Engineer: The target is a winged helix family transcriptional regulator from Erysipelotrichaceae: MMTNYPSKSRYVALEGAIVYDSQTQTIRTPKTIVALTPSERRIVRRLVENQGEVVSREQLMLDLWNTSEYIGEGTLTTHISRLRRKLKRQIGCGLIQTVKGKGYKLPKR

The starting nanobody, numbered sequentially along the chain, is: QVQLQESGGGLVQPGGSLRLSCAASGSTSSINLMGWYRQTPGNQRELVATILPNGNTEYADSLKGRFTISRENAENTVYLQMNSLKPEDTAIYYCKYFQRVTWSGTAEYWGQGTQVTVSS

Co-folded model of the target and the binder:
Amino acid sequence: MMTNYPSKSRYVALEGAIVYDSQTQTIRTPKTIVALTPSERRIVRRLVENQGEVVSREQLMLDLWNTSEYIGEGTLTTHISRLRRKLKRQIGCGLIQTVKGKGYKLPKR
Amino acid sequence: QVQLQESGGGLVQPGGSLRLSCAASGSTSSINLMGWYRQTPGNQRELVATILPNGNTEYADSLKGRFTISRENAENTVYLQMNSLKPEDTAIYYCKYFQRVTWSGTAEYWGQGTQVTVSS
Repeated sequence: MMTNYPSKSRYVALEGAIVYDSQTQTIRTPKTIVALTPSERRIVRRLVENQGEVVSREQLMLDLWNTSEYIGEGTLTTHISRLRRKLKRQIGCGLIQTVKGKGYKLPKR
Repeated sequence: QVQLQESGGGLVQPGGSLRLSCAASGSTSSINLMGWYRQTPGNQRELVATILPNGNTEYADSLKGRFTISRENAENTVYLQMNSLKPEDTAIYYCKYFQRVTWSGTAEYWGQGTQVTVSS
């Protein structure tokens, strides 16, 4: 028999009507479902699990190290920028905040 | 527990070069990030460079092109090649080893520091 001691809500509220669906690892609005690449899923999962708190750049780099999209030098900033732009285009909000000199976060709503 | 052994620091003239090394031993993980930070008196440690096992690197914006980080995965050893050294590079250089034990659990280790002094 399986017991689920760490209980996470399937849907995590982000900004406005935007939610994260932890079961499908997608970001959703009433009109749109944003599919995430393997690297994007790791970034979003880490940020959502630490919502309201700053996640260091080192932690995010460590999360991405074995994904095929994360090859080459100095690419965390590029991956964050690209993801933020994708979110702006698809749901009108980039979601991810840069905390200068520290890392990134998703704010609590 | 992880132990870090740093070497390669010292006194050098402006324009000179040094190569720092740091080897990690003990309870290491294949999922790790190694790097170098430096600290001057009265300031916080600042990033110099980090490197992942797949070769992905990150450098401080202010150190563009003069420093190169590399690593030997089989020996968990990271290197920092410092060229064209300036007096402003004088600092204690610290090795950092950051590993993931579980998705939610990470561990961070620091070396004892090695002094680099660039003086005419």

Analyst: Every structure and every effect on binding here is computed, not measured.

Engineer: The first step is L33->I, in the binder's CDR1. What happens?

Analyst: The variant is predicted to bind more weakly, so the starting design remains the incumbent. L33 rests against target E58 and M61. Isoleucine keeps those contacts and adds target L62, but binder I31 and L52 lose L62, and binder F98 loses target Q59. Branching nearer the backbone may nudge its neighbours out of place.

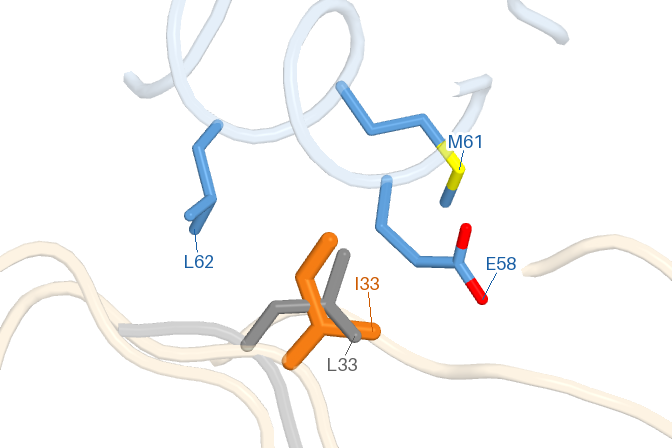
L33->I beside target E58, M61 and L62, with the old side chain gray, the new one orange and target residues blue. The close-ups each come from a single predicted structure, whose polar contacts are dashed; only those that persist from model to model count as bonds in the text.

Engineer: What about L33->Y?

Analyst: That is expected to be a much weaker binder. Leucine fits against target E58 and M61, whereas the tyrosine variant cannot be placed reliably. The ring may be too large for the space, though no dependable contacts confirm that.

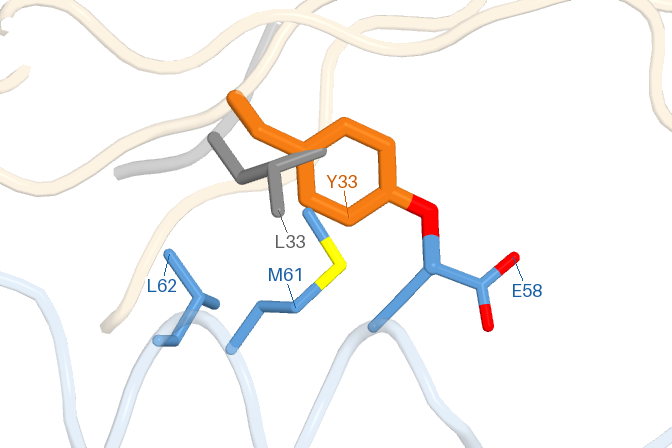
L33->Y with target E58, M61 and L62.

Engineer: How does E58->S in the binder's CDR2 fare?

Analyst: It is a poorer predicted binder. The binder's glutamate forms a salt bridge with target R57 and lies against target M61. Serine retains only M61, and binder N56 also loses its hydrogen bond to the backbone of target Y70. The missing charge pair is the likeliest cost.

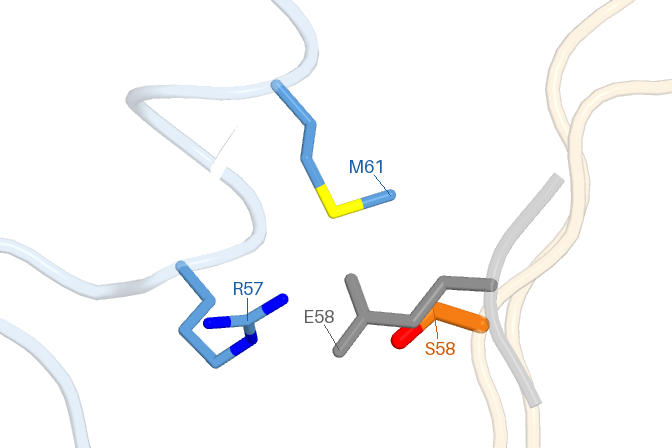
Binder E58->S with target R57 and M61.

Engineer: And N56->G, in the same loop?

Analyst: It is predicted to bind more weakly. N56 hydrogen-bonds to the backbone of target Y70 and G72 and leans on Y70, while glycine makes no lasting contact. Removing the amide probably frees this edge of the interface, and glycine may loosen the loop too.

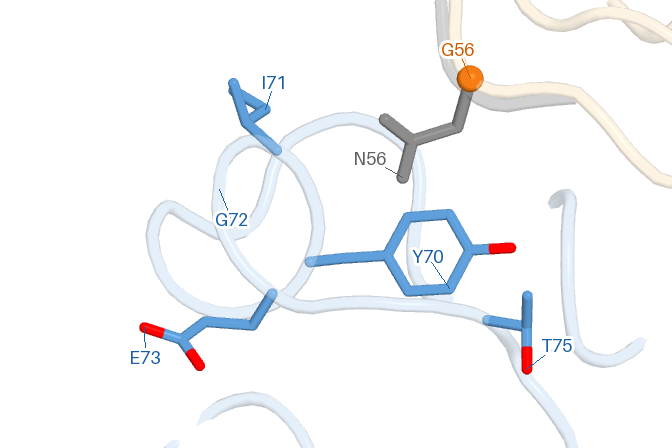
N56->G near target Y70, I71 and G72.

Engineer: What does R100->H do in the binder's CDR3?

Analyst: It gives a far poorer predicted binder. R100 touches target L62 and forms a salt bridge with D63, despite the positive charge of target R46 nearby. Histidine keeps only L62. Binder W103 also loses its packing against target R42 and R45 and its backbone hydrogen bond to R46, suggesting that arginine helps position the loop.

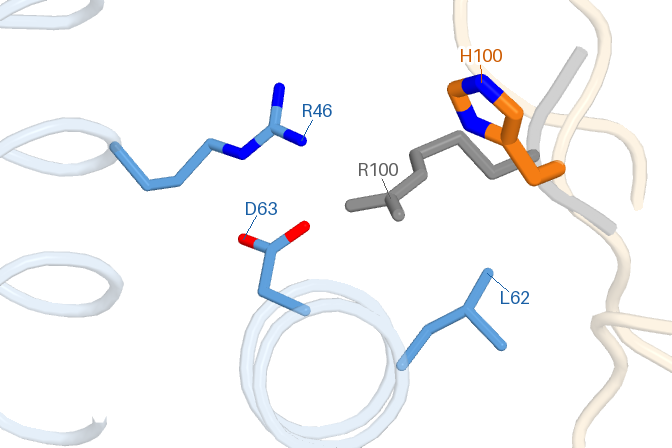
R100->H with target R46, L62 and D63.

Engineer: What comes of F98->Y, also in CDR3?

Analyst: The design is expected to be a much weaker binder. Both rings sit against target E58, Q59 and L62, so the contacts don't explain the drop. One possibility is that the added hydroxyl is buried without a partner.

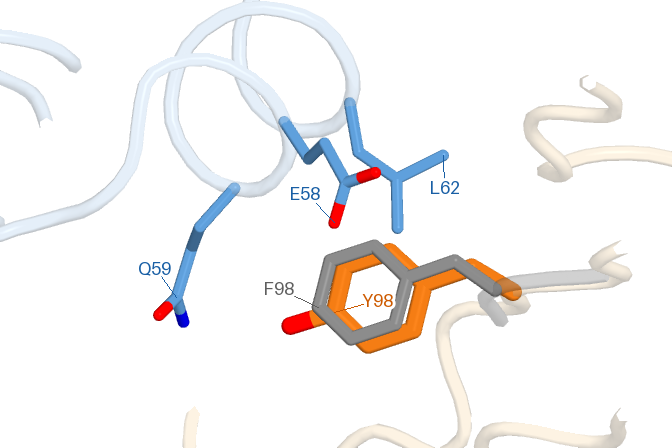
F98->Y against target E58, Q59 and L62.

Engineer: And T106->E, further along that loop?

Analyst: It is predicted to bind far more weakly. T106 only grazes target Q59, and the glutamate variant has no trustworthy modelled arrangement, so the cause is unclear. Even a position with little contact may not tolerate extra length or charge.

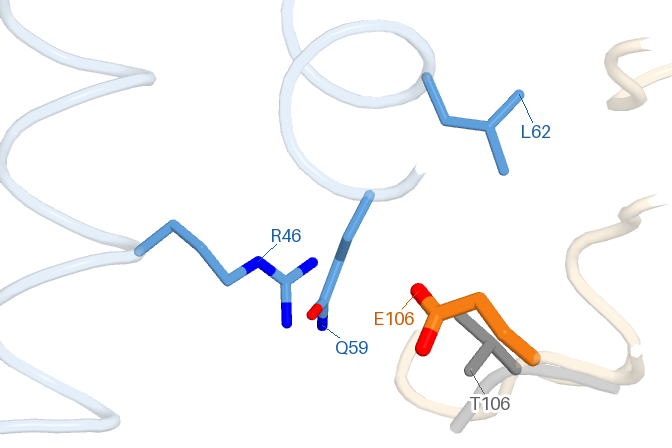
T106->E near target R46, Q59 and L62.

Engineer: How does the binder take R100->K?

Analyst: It becomes a much poorer predicted binder. Lysine still touches target L62 and sits near R46, but the salt bridge to D63 disappears. Binder W103 loses the same contacts as with histidine. Positive charge alone seems insufficient; the reach and hydrogen-bonding geometry of arginine probably matter.

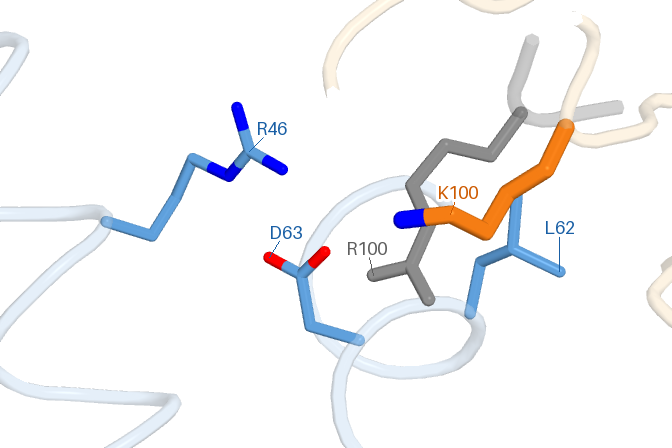
R100->K with target R46, L62 and D63.

Engineer: What about T57->H in the binder's CDR2?

Analyst: This variant is predicted to bind more tightly and becomes the incumbent, so H57 is carried forward. Neither threonine nor histidine contacts the target consistently, and binder L52 loses its contact with target L62. The contacts don't account for the gain, though an indirect effect on loop shape is possible.

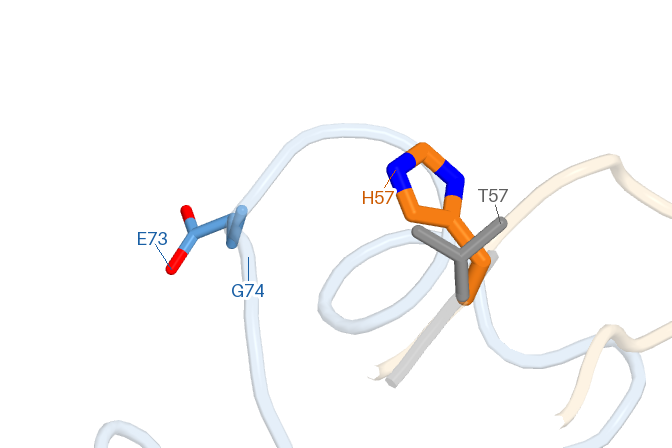
T57->H with target E73 and G74.

Engineer: On that background, what does L52->W do in CDR2?

Analyst: The result is expected to be a far weaker binder. L52 nestles among target M61, W65 and Y70, a hydrophobic patch well suited to leucine. With tryptophan, the binding arrangement is uncertain. Its large ring system may simply not fit.

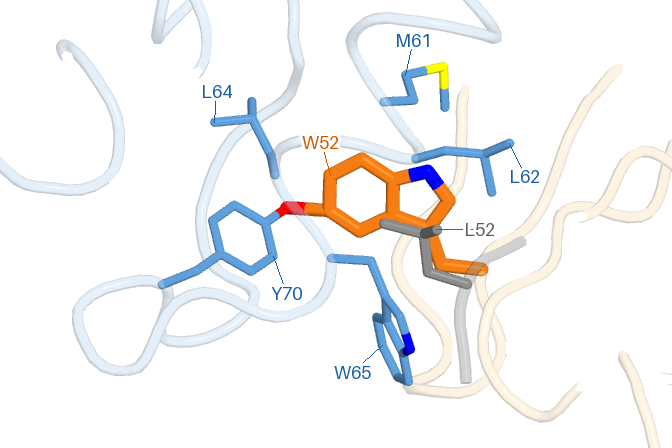
L52->W among target M61, L62, L64, W65 and Y70.

Engineer: And L33->F, back in the binder's CDR1?

Analyst: It is a far poorer predicted binder. Leucine's packing against target E58 and M61 gives way to an unreliable placement. Since phenylalanine behaves like tyrosine here, ring bulk is a likelier problem than the hydroxyl.

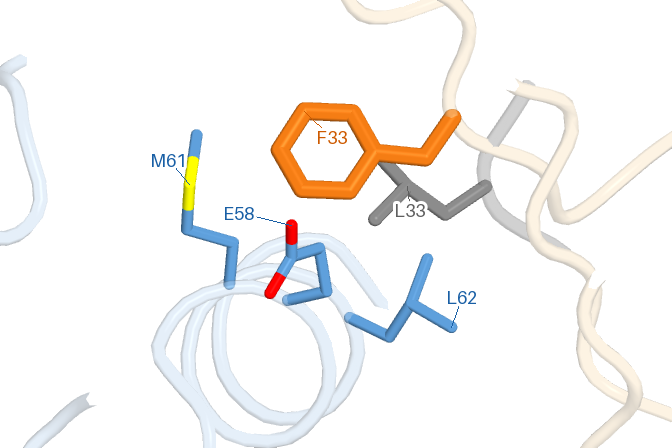
L33->F with target E58, M61 and L62.

Engineer: What does R100->K do now that the binder carries H57?

Analyst: It is again predicted to bind much more weakly. Lysine stays near target L62 and R46 without bridging to D63, and binder W103 loses target R42 and the backbone hydrogen bond to R46. A new contact between binder E58 and target T75 apparently cannot compensate.

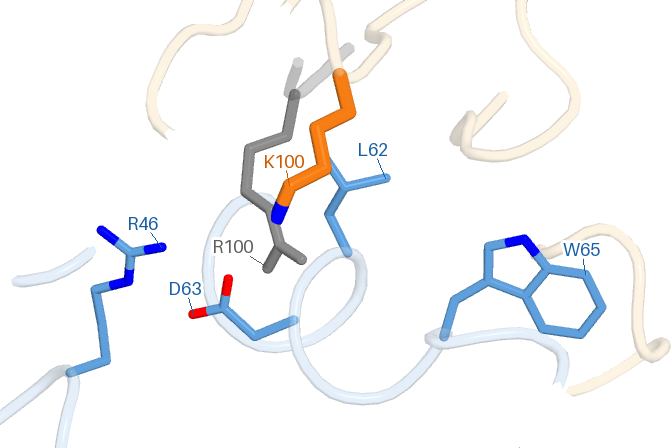
R100->K with target R46, L62, D63 and W65.

Engineer: How about F98->D in the binder's CDR3?

Analyst: That is expected to be a much weaker binder. Phenylalanine spans target E58, Q59 and L62, whereas aspartate reaches only target E58, putting negative charges together. Lost packing and repulsion probably both contribute. Taken with the tyrosine result, this suggests a preference for a wholly nonpolar ring.

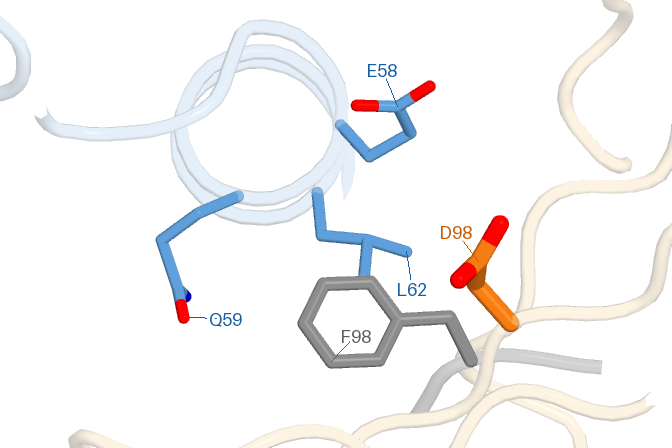
F98->D with target E58, Q59 and L62.

Engineer: What follows from T50->E in the binder's CDR2?

Analyst: The variant is predicted to bind far more weakly. Threonine just brushes target E58 and M61. Glutamate packs against M61 and gains a salt bridge with target R57, but also approaches the negative target E58. Meanwhile, binder W103 loses target R42 and D63. Repulsion and disturbed packing may outweigh the new bridge.

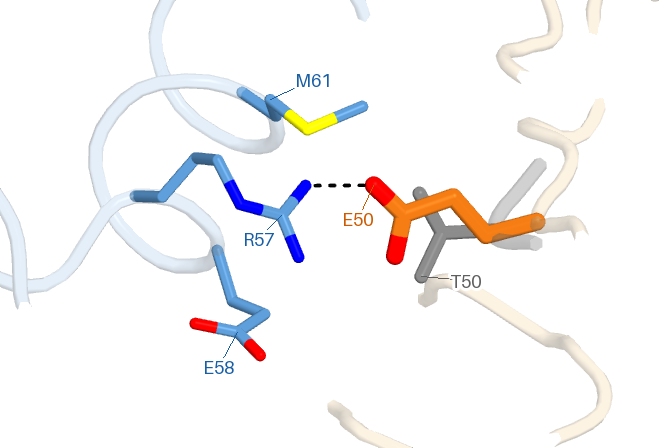
T50->E with target R57, E58 and M61.

Engineer: And N54->Y, in the same loop?

Analyst: It is a better predicted binder and becomes the incumbent, carrying both Y54 and H57. Asparagine hydrogen-bonds to the backbone of target W65. Tyrosine trades that bond for packing against target W65, N66 and I71. Binder L52 regains target L62, while binder N56 loses target I71. Broader coverage of this largely hydrophobic surface plausibly repays the lost bond.

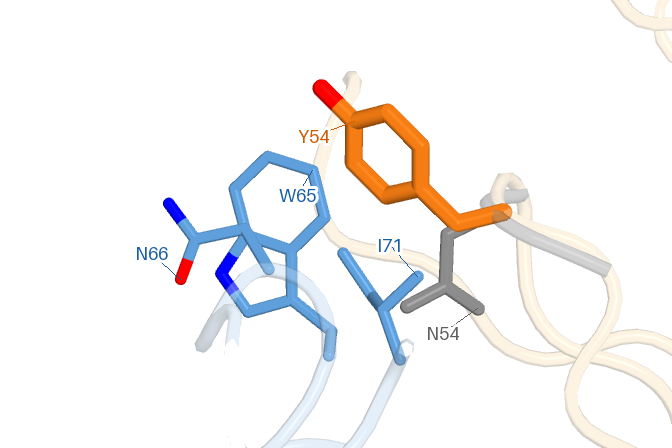
N54->Y with target W65, N66 and I71.

Engineer: What does K96->Y do in the binder's CDR3?

Analyst: It is expected to make a far weaker binder. K96 lies against target E58 and forms a salt bridge with it, while tyrosine hardly reaches that residue. Binder I31 also loses target L62, and binder W103 loses target R42. Leaving the target's glutamate without its positive partner is probably the main cost.

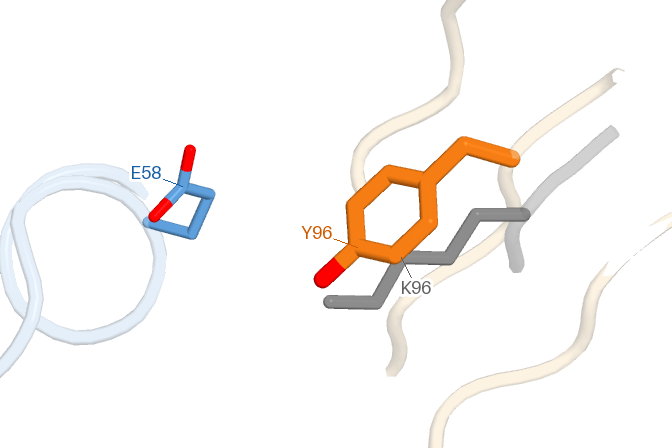
K96->Y beside target E58.

Engineer: And R100->Y in that loop?

Analyst: It is predicted to bind much more weakly. Tyrosine keeps target L62, but a hydrogen bond replaces the salt bridge to D63. Other loops shift too: binder I31 trades target L62 and W65 for N66, and binder L52 loses target M61. Histidine, lysine and tyrosine all lack the D63 salt bridge, which points to its importance.

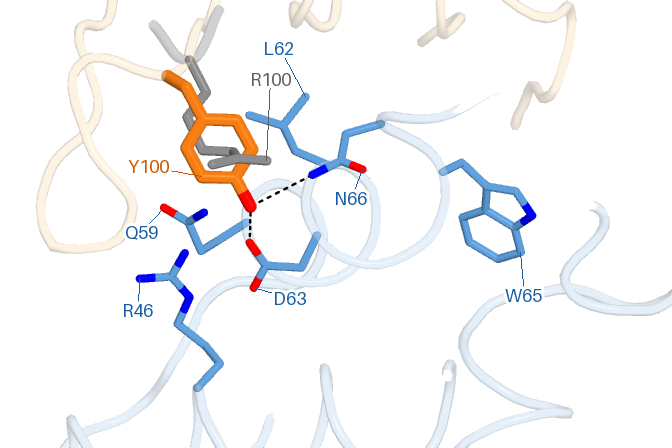
R100->Y with target R46, Q59, L62, D63, W65 and N66.

Engineer: Which design comes out best overall?

Analyst: The one with the substitutions T57->H and N54->Y. It is predicted to bind far more tightly than the starting nanobody, and its interface is modelled with confidence: QVQLQESGGGLVQPGGSLRLSCAASGSTSSINLMGWYRQTPGNQRELVATILPYGNHEYADSLKGRFTISRENAENTVYLQMNSLKPEDTAIYYCKYFQRVTWSGTAEYWGQGTQVTVSS

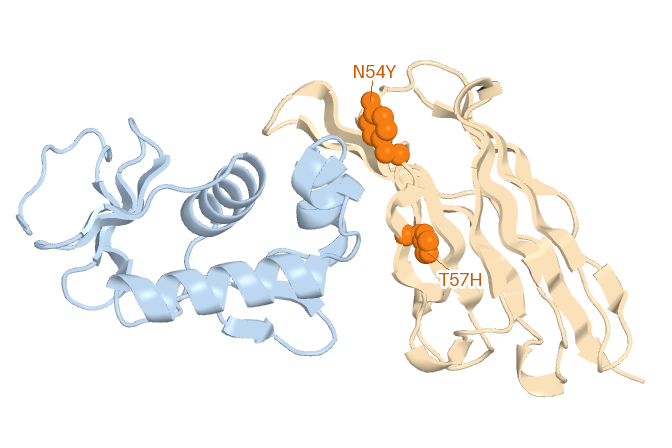
The final complex, with the target pale blue, the binder pale orange and the side chains from T57->H and N54->Y as orange spheres.

Engineer: What does this target want from a binder?

Analyst: The predictions favor closely fitted hydrophobic packing over target M61, L62, W65 and Y70, supplied by binder I31, L33, L52 and F98. Leucine is preferred at binder positions 33 and 52, phenylalanine at 98, and tyrosine at 54 extends the packing across target W65, N66 and I71. Histidine is favored at binder position 57 for reasons the contacts leave open.

Around that patch, they favor matched charges: binder K96 with target E58, binder E58 with target R57, and specifically arginine at binder position 100 with target D63. Binder N56 adds hydrogen bonds to the target backbone, at Y70 and G74 in the final design. Binder Y37 hydrogen-bonds to target E58, and binder W103 lies against target R42, R45, R46 and D63 while bonding to E49, although no step tests either position or binder I31.

In the binder, the predictions argue against aromatic bulk at 33 and 52, isoleucine at 33, a hydroxyl or acid at 98, glutamate at 50 or 106, glycine at 56, and substitutions that give up an existing salt bridge.